Q: What are the two sequences?

A: The target is a flavodoxin-like domain-containing protein: MNRAVVYYSLSGNTKEAAKVIARKLGAKIFEIDLVKPLPKNTVRQMIVGGMQSTFGRRPKIKGVPDNIDYYDEIILGMPVWAGMPASPVNTFIKNYGVADKIDAVFTFSGGGDNDRCLLQLSKSLKNLKNQVALADRNSNAAKDNQEKLEKFVMSIK

The starting design is an 80-residue minibinder: SLADMTEEELIDESEETYRELKAAMKELKDNPGSGAAQAKIAELLEKAREYFAALAGENAELFFKDFVRDVFTRPIDFDD

Backbone model:
Amino acid sequence: MNRAVVYYSLSGNTKEAAKVIARKLGAKIFEIDLVKPLPKNTVRQMIVGGMQSTFGRRPKIKGVPDNIDYYDEIILGMPVWAGMPASPVNTFIKNYGVADKIDAVFTFSGGGDNDRCLLQLSKSLKNLKNQVALADRNSNAAKDNQEKLEKFVMSIK
Amino acid sequence: SLADMTEEELIDESEETYRELKAAMKELKDNPGSGAAQAKIAELLEKAREYFAALAGENAELFFKDFVRDVFTRPIDFDD
Repeated sequence: MNRAVVYYSLSGNTKEAAKVIARKLGAKIFEIDLVKPLPKNTVRQMIVGGMQSTFGRRPKIKGVPDNIDYYDEIILGMPVWAGMPASPVNTFIKNYGVADKIDAVFTFSGGGDNDRCLLQLSKSLKNLKNQVALADRNSNAAKDNQEKLEKFVMSIK
Repeated sequence: SLADMTEEELIDESEETYRELKAAMKELKDNPGSGAAQAKIAELLEKAREYFAALAGENAELFFKDFVRDVFTRPIDFDD
């Protein structure tokens, strides 16, 4: 079983979780990112990012390895913006021929929910078996993150 | 009026509203009984809601939810 963790991270929450997941699963880890970065100003970043996610934009991304097809299983990590998957994730799912290999997702949001995001992802990820909704480290809901993450990793193994 | 504003103008006004909101929250922290600071915070939240309605239409509440969380989950001095 050749496993990869692929993630996009804006504020570092998703990156930290991706590292833990990859270590516990013995998986390779790949960060994807936007070719054209979001604005650095917090409010502009939220508005521009949220609009891209809401309208299903597929901005150009970088960081996808040339040999992505080598991996049998992809665990995909993302922040939730305006209730939707972050826009770089749309590009990864749609443009790289890997949708059928993405069988696990982990998400970060302010409140630690992903119901709307998961419904959207399920339209493209037909083999999705495992998911976890994690909360921003500054949220009260984040106190449950570690237990949720451990259960998520155990369900994949 | 909001109907005449461009997307870029709405984003700029949302940025200004965020800055004013942080300042009003600091004023309330420094003066917990300030009715003026409380009233200003309420005014600014409603202004932000209007800008997000103009930017995102029926999706406005999702944007506003993210905005409010960012404003209230970060300490006022955390990222200064």

Q: Where is the site?

A: It spans the target's helical stretch from Thr42 to Phe55, strand residues Val80 and Trp81, helical Arg116, and loop residues including Asn41, Ala82, Gly83, Gly110, Asp136 and Ser139. All structures and binding outcomes here are computed, not measured.

Q: What happens with the binder's phenylalanine 52 to serine in helix 2, plus phenylalanine 63 to serine and aspartate 66 to valine in helix 3?

A: Computed binding goes down. Neither the start nor this mutant is placed reliably on the target, so contacts offer no explanation. The start remains the working design.

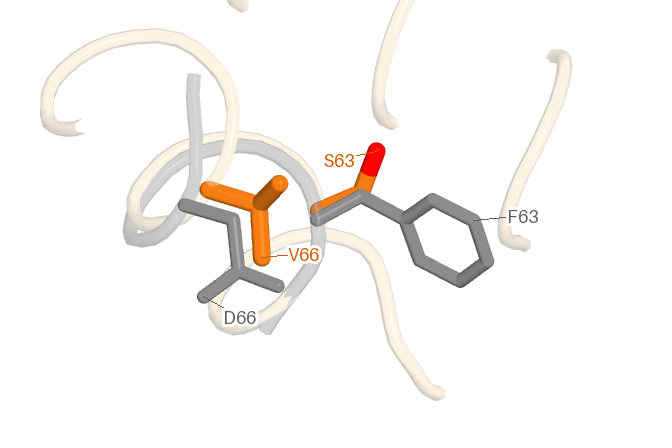
Phenylalanine 63 to serine and aspartate 66 to valine, with the old binder overlaid on the new pose, old side chains gray, new ones orange, and no target residue (otherwise blue) near enough to draw. Throughout, dashed lines are the polar contacts of just the one model drawn; the description keeps to bonds found in a majority of the models.

Q: And arginine 69 to tyrosine, in helix 3?

A: Computed binding goes up sharply. The binder now has a credible pose, with Tyr69 against the target's Gly110, Asp136 and Ser139, hydrogen-bonded to the Ser139 backbone. A flat ring with a polar tip seems to suit these loops. This becomes the working design.

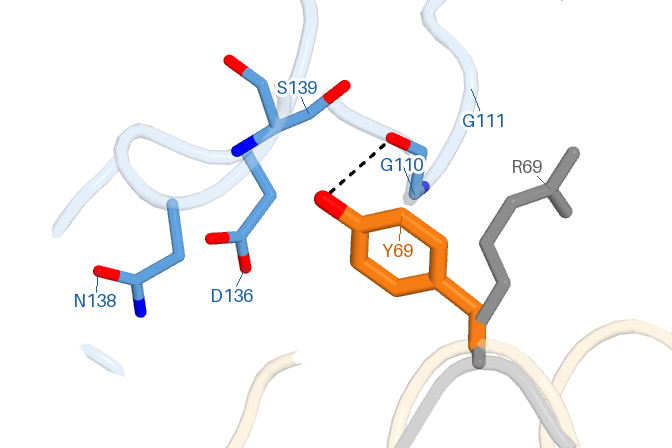
Arginine 69 to tyrosine, with target Gly110, Asp136 and Ser139.

Q: What about aspartate 66 to methionine, in the same helix?

A: Computed binding goes far down. Asp66 touches the target's Met46 and hydrogen-bonds to its Ala82 backbone. Methionine is a poor substitute in such a bond, which may be why the pose becomes uncertain. Asp66 stays.

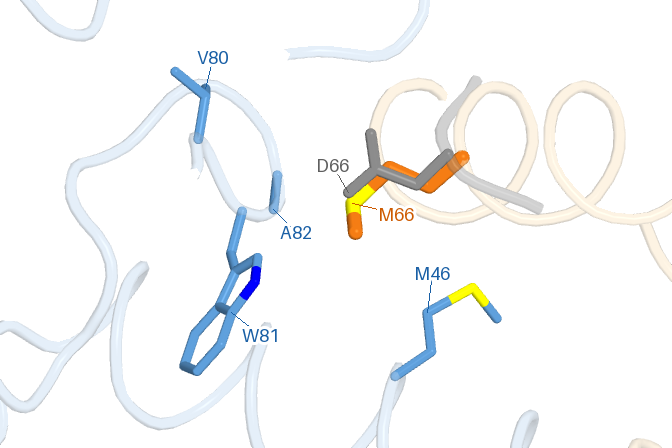
Aspartate 66 to methionine, with target Met46, Trp81 and Ala82.

Q: Glutamate 15 to isoleucine, in helix 1?

A: Down goes computed binding. Glu15 touches the target's Asn41 and forms a salt bridge with Arg44. Isoleucine rests against Val43 and Arg44, but that apparently cannot replace the charge pair. The edit is dropped.

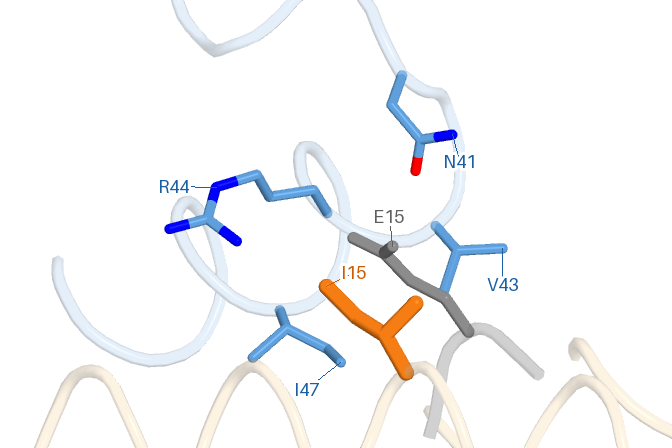
Glutamate 15 to isoleucine, with target Asn41, Val43 and Arg44.

Q: How does alanine 56 to leucine, in helix 2, fare?

A: Computed binding goes up. Alanine makes no lasting contact, whereas leucine reaches the target's Gly50 and Met51, plausibly covering nonpolar surface that glycine leaves open. The binder's Glu7 and Leu55 also gain Met51, and its Asn59 hydrogen-bonds to Thr54, though Phe63 and Asp66 each give up a contact. Leu56 joins Tyr69 in the working design.

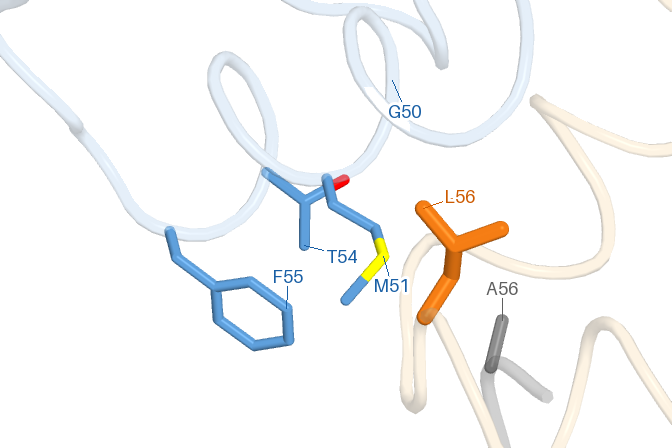
Alanine 56 to leucine, with target Gly50, Met51 and Thr54.

Q: Suppose isoleucine 11 to valine and glutamate 15 to aspartate, in helix 1, come with leucine 55 to isoleucine, in helix 2?

A: Computed binding goes down steeply. Val11 still meets the target's Arg44 and Ile47. The shorter Asp15 keeps a hydrogen bond to Asn41 but loses the Arg44 salt bridge, while Ile55 leaves Met51 and only grazes Ile47. No single edit can be blamed, and none is kept.

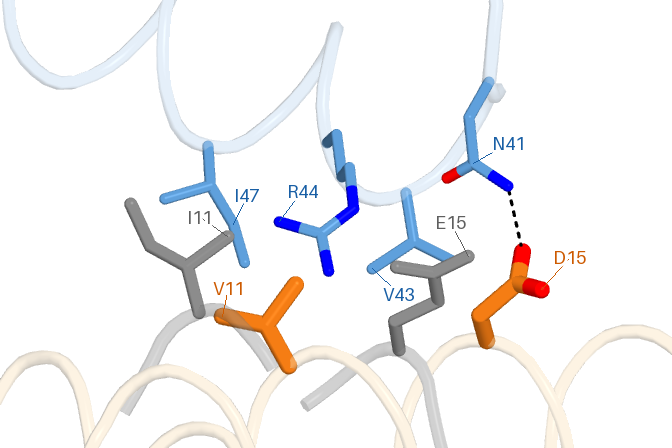
Glutamate 15 to aspartate and isoleucine 11 to valine, with target Asn41, Arg44 and Ile47.

Q: And glutamate 15 to phenylalanine?

A: This mutant's computed binding goes down a long way. The ring touches the target's Asn41, Val43 and Arg44, but the hydrogen bond and salt bridge vanish, as does the binder's Glu8 bridge to Arg44. That arginine seems to need acidic partners, and Glu15 stays.

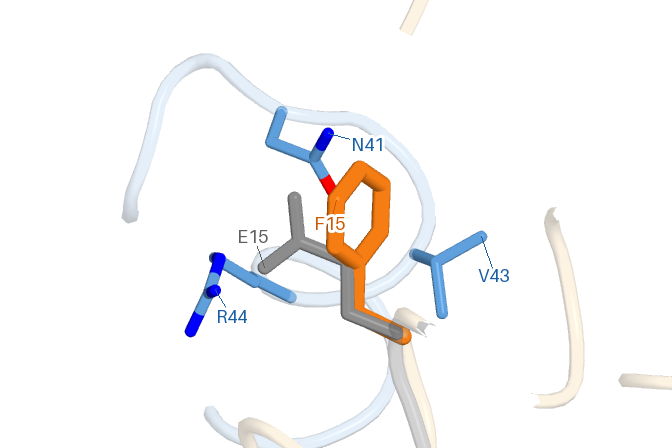
Glutamate 15 to phenylalanine, with target Asn41, Val43 and Arg44.

Q: What does tyrosine 69 to histidine do?

A: It sends computed binding down. Histidine touches the same three target residues and, like tyrosine in the working design, hydrogen-bonds to Asp136. But the Ser139 backbone bond disappears, perhaps beyond the smaller ring's reach. The pose moves, and the binder's Leu62 leaves Arg116. Tyrosine is retained.

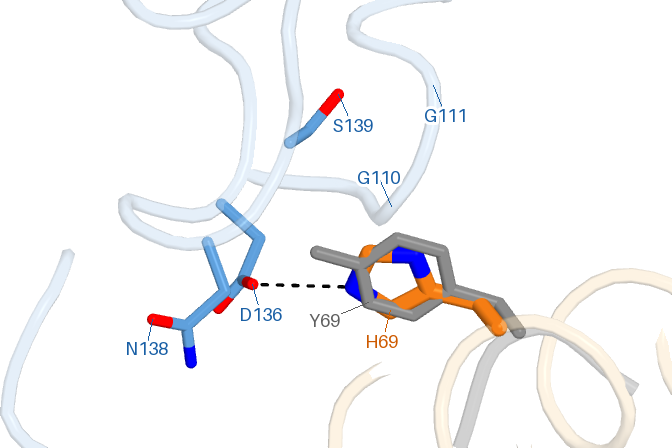
Tyrosine 69 to histidine, with target Gly110, Asp136 and Ser139.

Q: And tyrosine 69 to arginine, the starting residue?

A: Computed binding goes down heavily. Arginine touches only the target's Gly110, losing both hydrogen bonds, and the binder's Asp66 lets go of the Ala82 backbone. Even with Asp136 nearby, ring shape appears to matter more than positive charge. The edit is discarded.

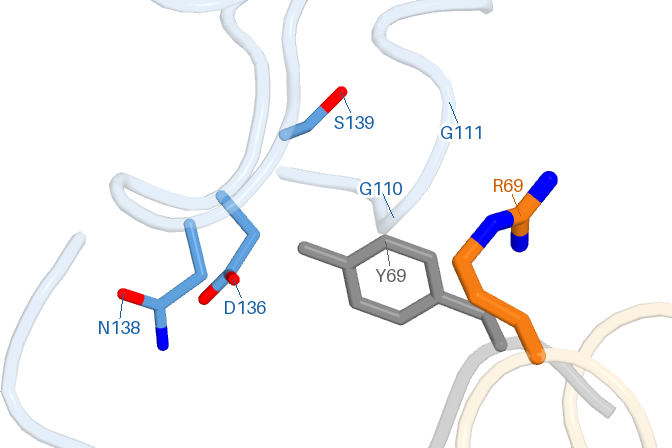
Tyrosine 69 to arginine, with target Gly110, Asp136 and Ser139.

Q: Glutamate 15 to arginine?

A: Computed binding goes far down, and no dependable pose remains. A positive charge replaces the partner of the target's Arg44, so repulsion is a likely cause. The working design is unchanged.

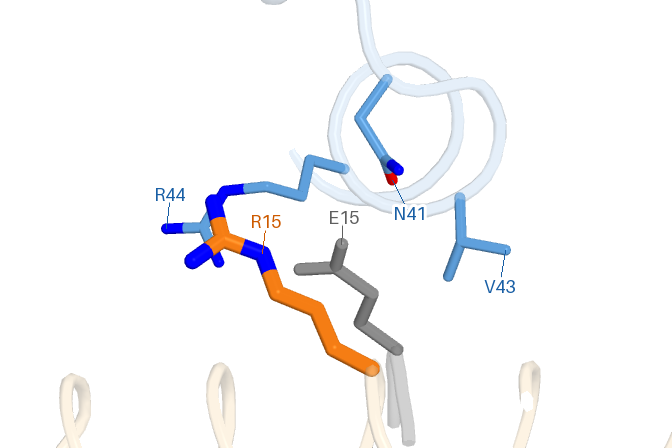
Glutamate 15 to arginine, overlaid on the earlier design's pose, with target Asn41, Val43 and Arg44.

Q: What of glutamate 8 to serine in helix 1, with phenylalanine 67 to leucine and tyrosine 69 to serine in helix 3?

A: Together they take computed binding down sharply, leaving the pose unresolved. In the working design, Glu8 pairs with the target's Arg44, Phe67 brushes Met46, and Tyr69 holds the loops. Losing tyrosine fits the earlier results, but the effects cannot be separated. All three are dropped.

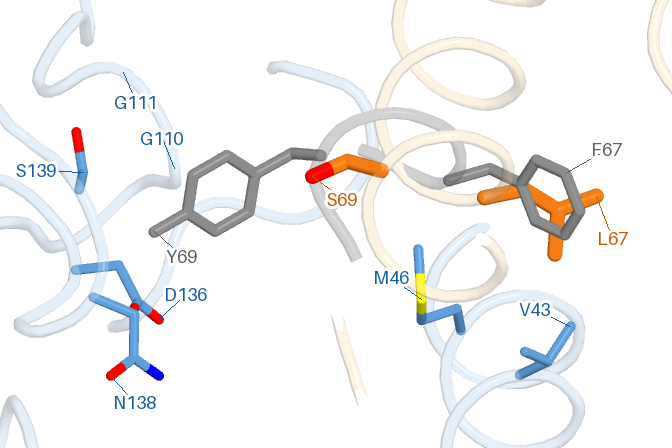
Tyrosine 69 to serine and phenylalanine 67 to leucine, with target Met46, Gly110, Asp136 and Ser139.

Q: How about phenylalanine 67 to aspartate?

A: Computed binding goes down by a wide margin. Slight contact with the target's Met46 gives way to a hydrogen bond with the Ala82 backbone, but the binder repositions and its Asp66 loses that same bond. Leu62 and Phe63 lose Ala82 and Ile47, respectively. The ring may help seat helix 3, and it stays.

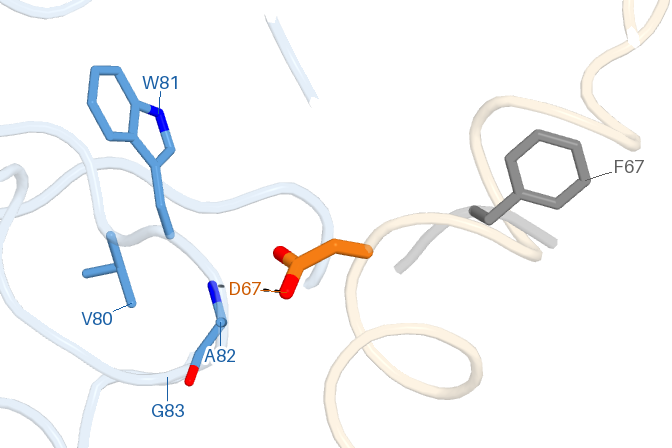
Phenylalanine 67 to aspartate, with the old binder overlaid on the new pose, near target Trp81, Ala82 and Gly83.

Q: Phenylalanine 63 to leucine, also in helix 3?

A: Here computed binding goes down. Phenylalanine spans the target's Met46, Ile47, Gly50 and Ala82, while leucine reaches just the first two, probably underfilling this nonpolar patch. The binder's Leu55 and Leu56 each lose a contact too. Phe63 is kept.

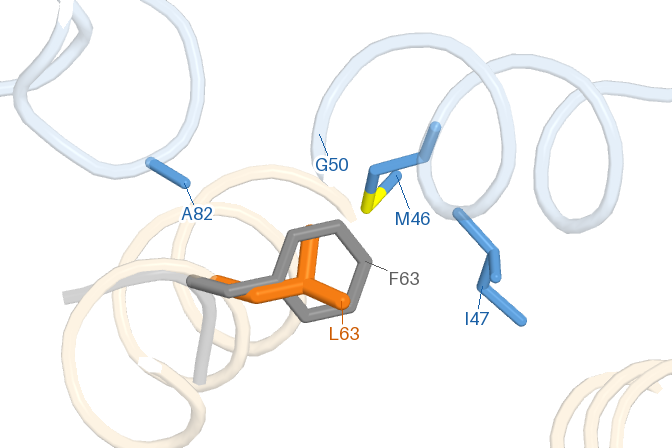
Phenylalanine 63 to leucine, with target Met46, Ile47, Gly50 and Ala82.

Q: And tyrosine 18 to phenylalanine, in helix 1?

A: Computed binding goes down a great deal. Only a hydroxyl is removed, and both rings lie against the target's Val43, so the contacts do not explain it. Tyr18 remains.

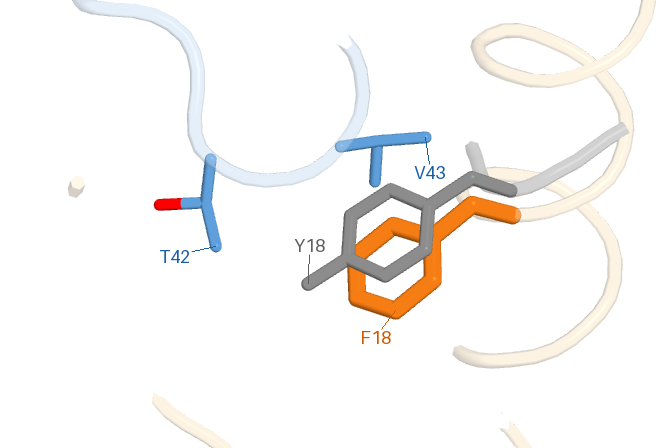
Tyrosine 18 to phenylalanine, with target Thr42 and Val43.

Q: What follows from glutamate 7 to asparagine and glutamate 13 to leucine in helix 1, plus alanine 54 to lysine in helix 2?

A: Computed binding goes up. Asn7 touches the target's Met51 more lightly than glutamate does, positions 13 and 54 make no persistent contact before or after, and the binder's Phe63 loses Gly50. The contacts leave the gain unexplained, and no one edit can claim it. All three enter the working design.

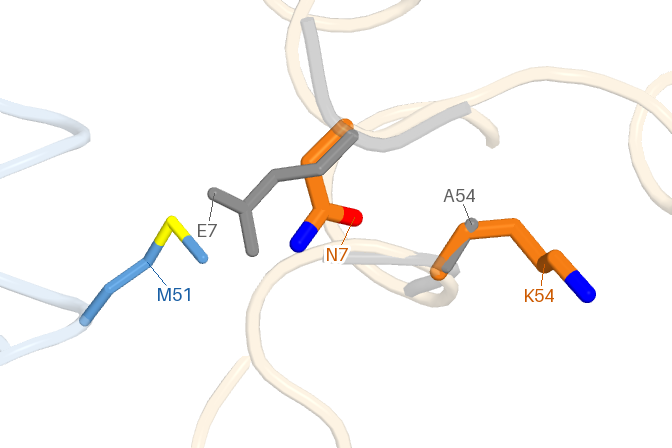
Glutamate 7 to asparagine and alanine 54 to lysine, with target Met51.

Q: Leucine 56 to phenylalanine?

A: Computed binding holds about level. The ring adds the target's Ile47 and Thr54 to Gly50 and Met51, but the binder's Phe52 loses Ile47 and its Asn59 loses a hydrogen bond to Arg116. The changes may cancel, and Leu56 stays.

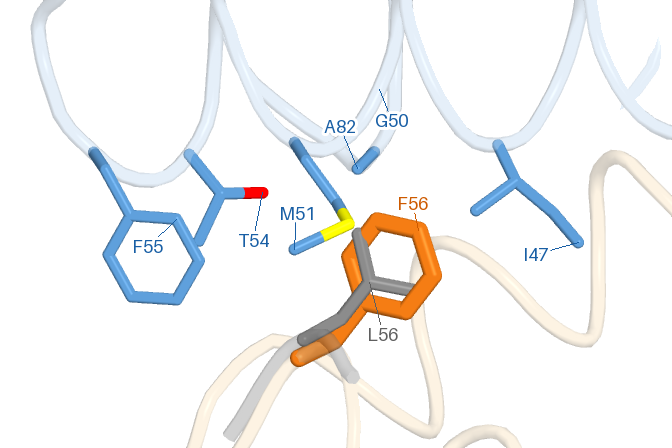
Leucine 56 to phenylalanine, with target Ile47, Gly50, Met51 and Thr54.

Q: Which design is best overall?

A: The one carrying Asn7, Leu13, Lys54, Leu56 and Tyr69, with a confidently modelled interface and computed binding far above the start: SLADMTNEELIDLSEETYRELKAAMKELKDNPGSGAAQAKIAELLEKAREYFAKLLGENAELFFKDFVYDVFTRPIDFDD

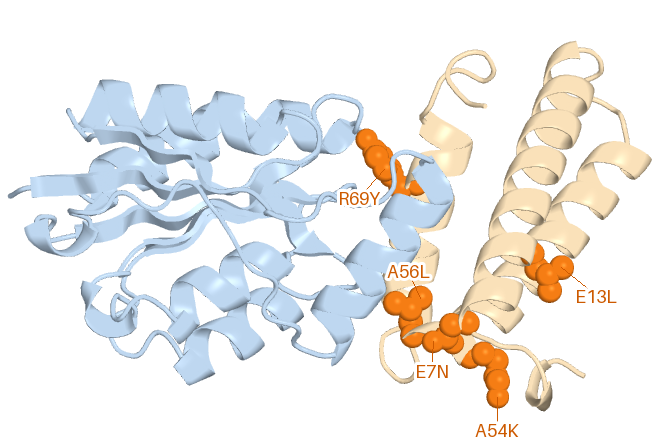
The final complex, with the target pale blue, the binder pale orange, and side chains that differ from the start as orange spheres.

Q: What does this target want from a binder?

A: The predictions favor tyrosine at binder position 69, hydrogen-bonding to the target's Asp136 and Ser139, and aspartate at 66 for the Ala82 backbone. They favor glutamate at 15, which joins the binder's Glu8 and Asp12 around the target's Arg44.

Between these polar anchors, they favor nonpolar bulk against the target's Met46, Ile47, Gly50 and Met51: phenylalanine at binder position 63 and leucine or phenylalanine at 56, alongside Ile11, Phe52 and Leu55. The binder's Glu58, Asn59 and Leu62 meet the target's Arg116, though their own importance is untested.

The predictions argue against nonpolar or positive residues at binder position 15, histidine or arginine at 69, methionine at 66 and leucine at 63. They also favor keeping Tyr18 and Phe67, whose modest contacts understate the computed cost of the replacements tried.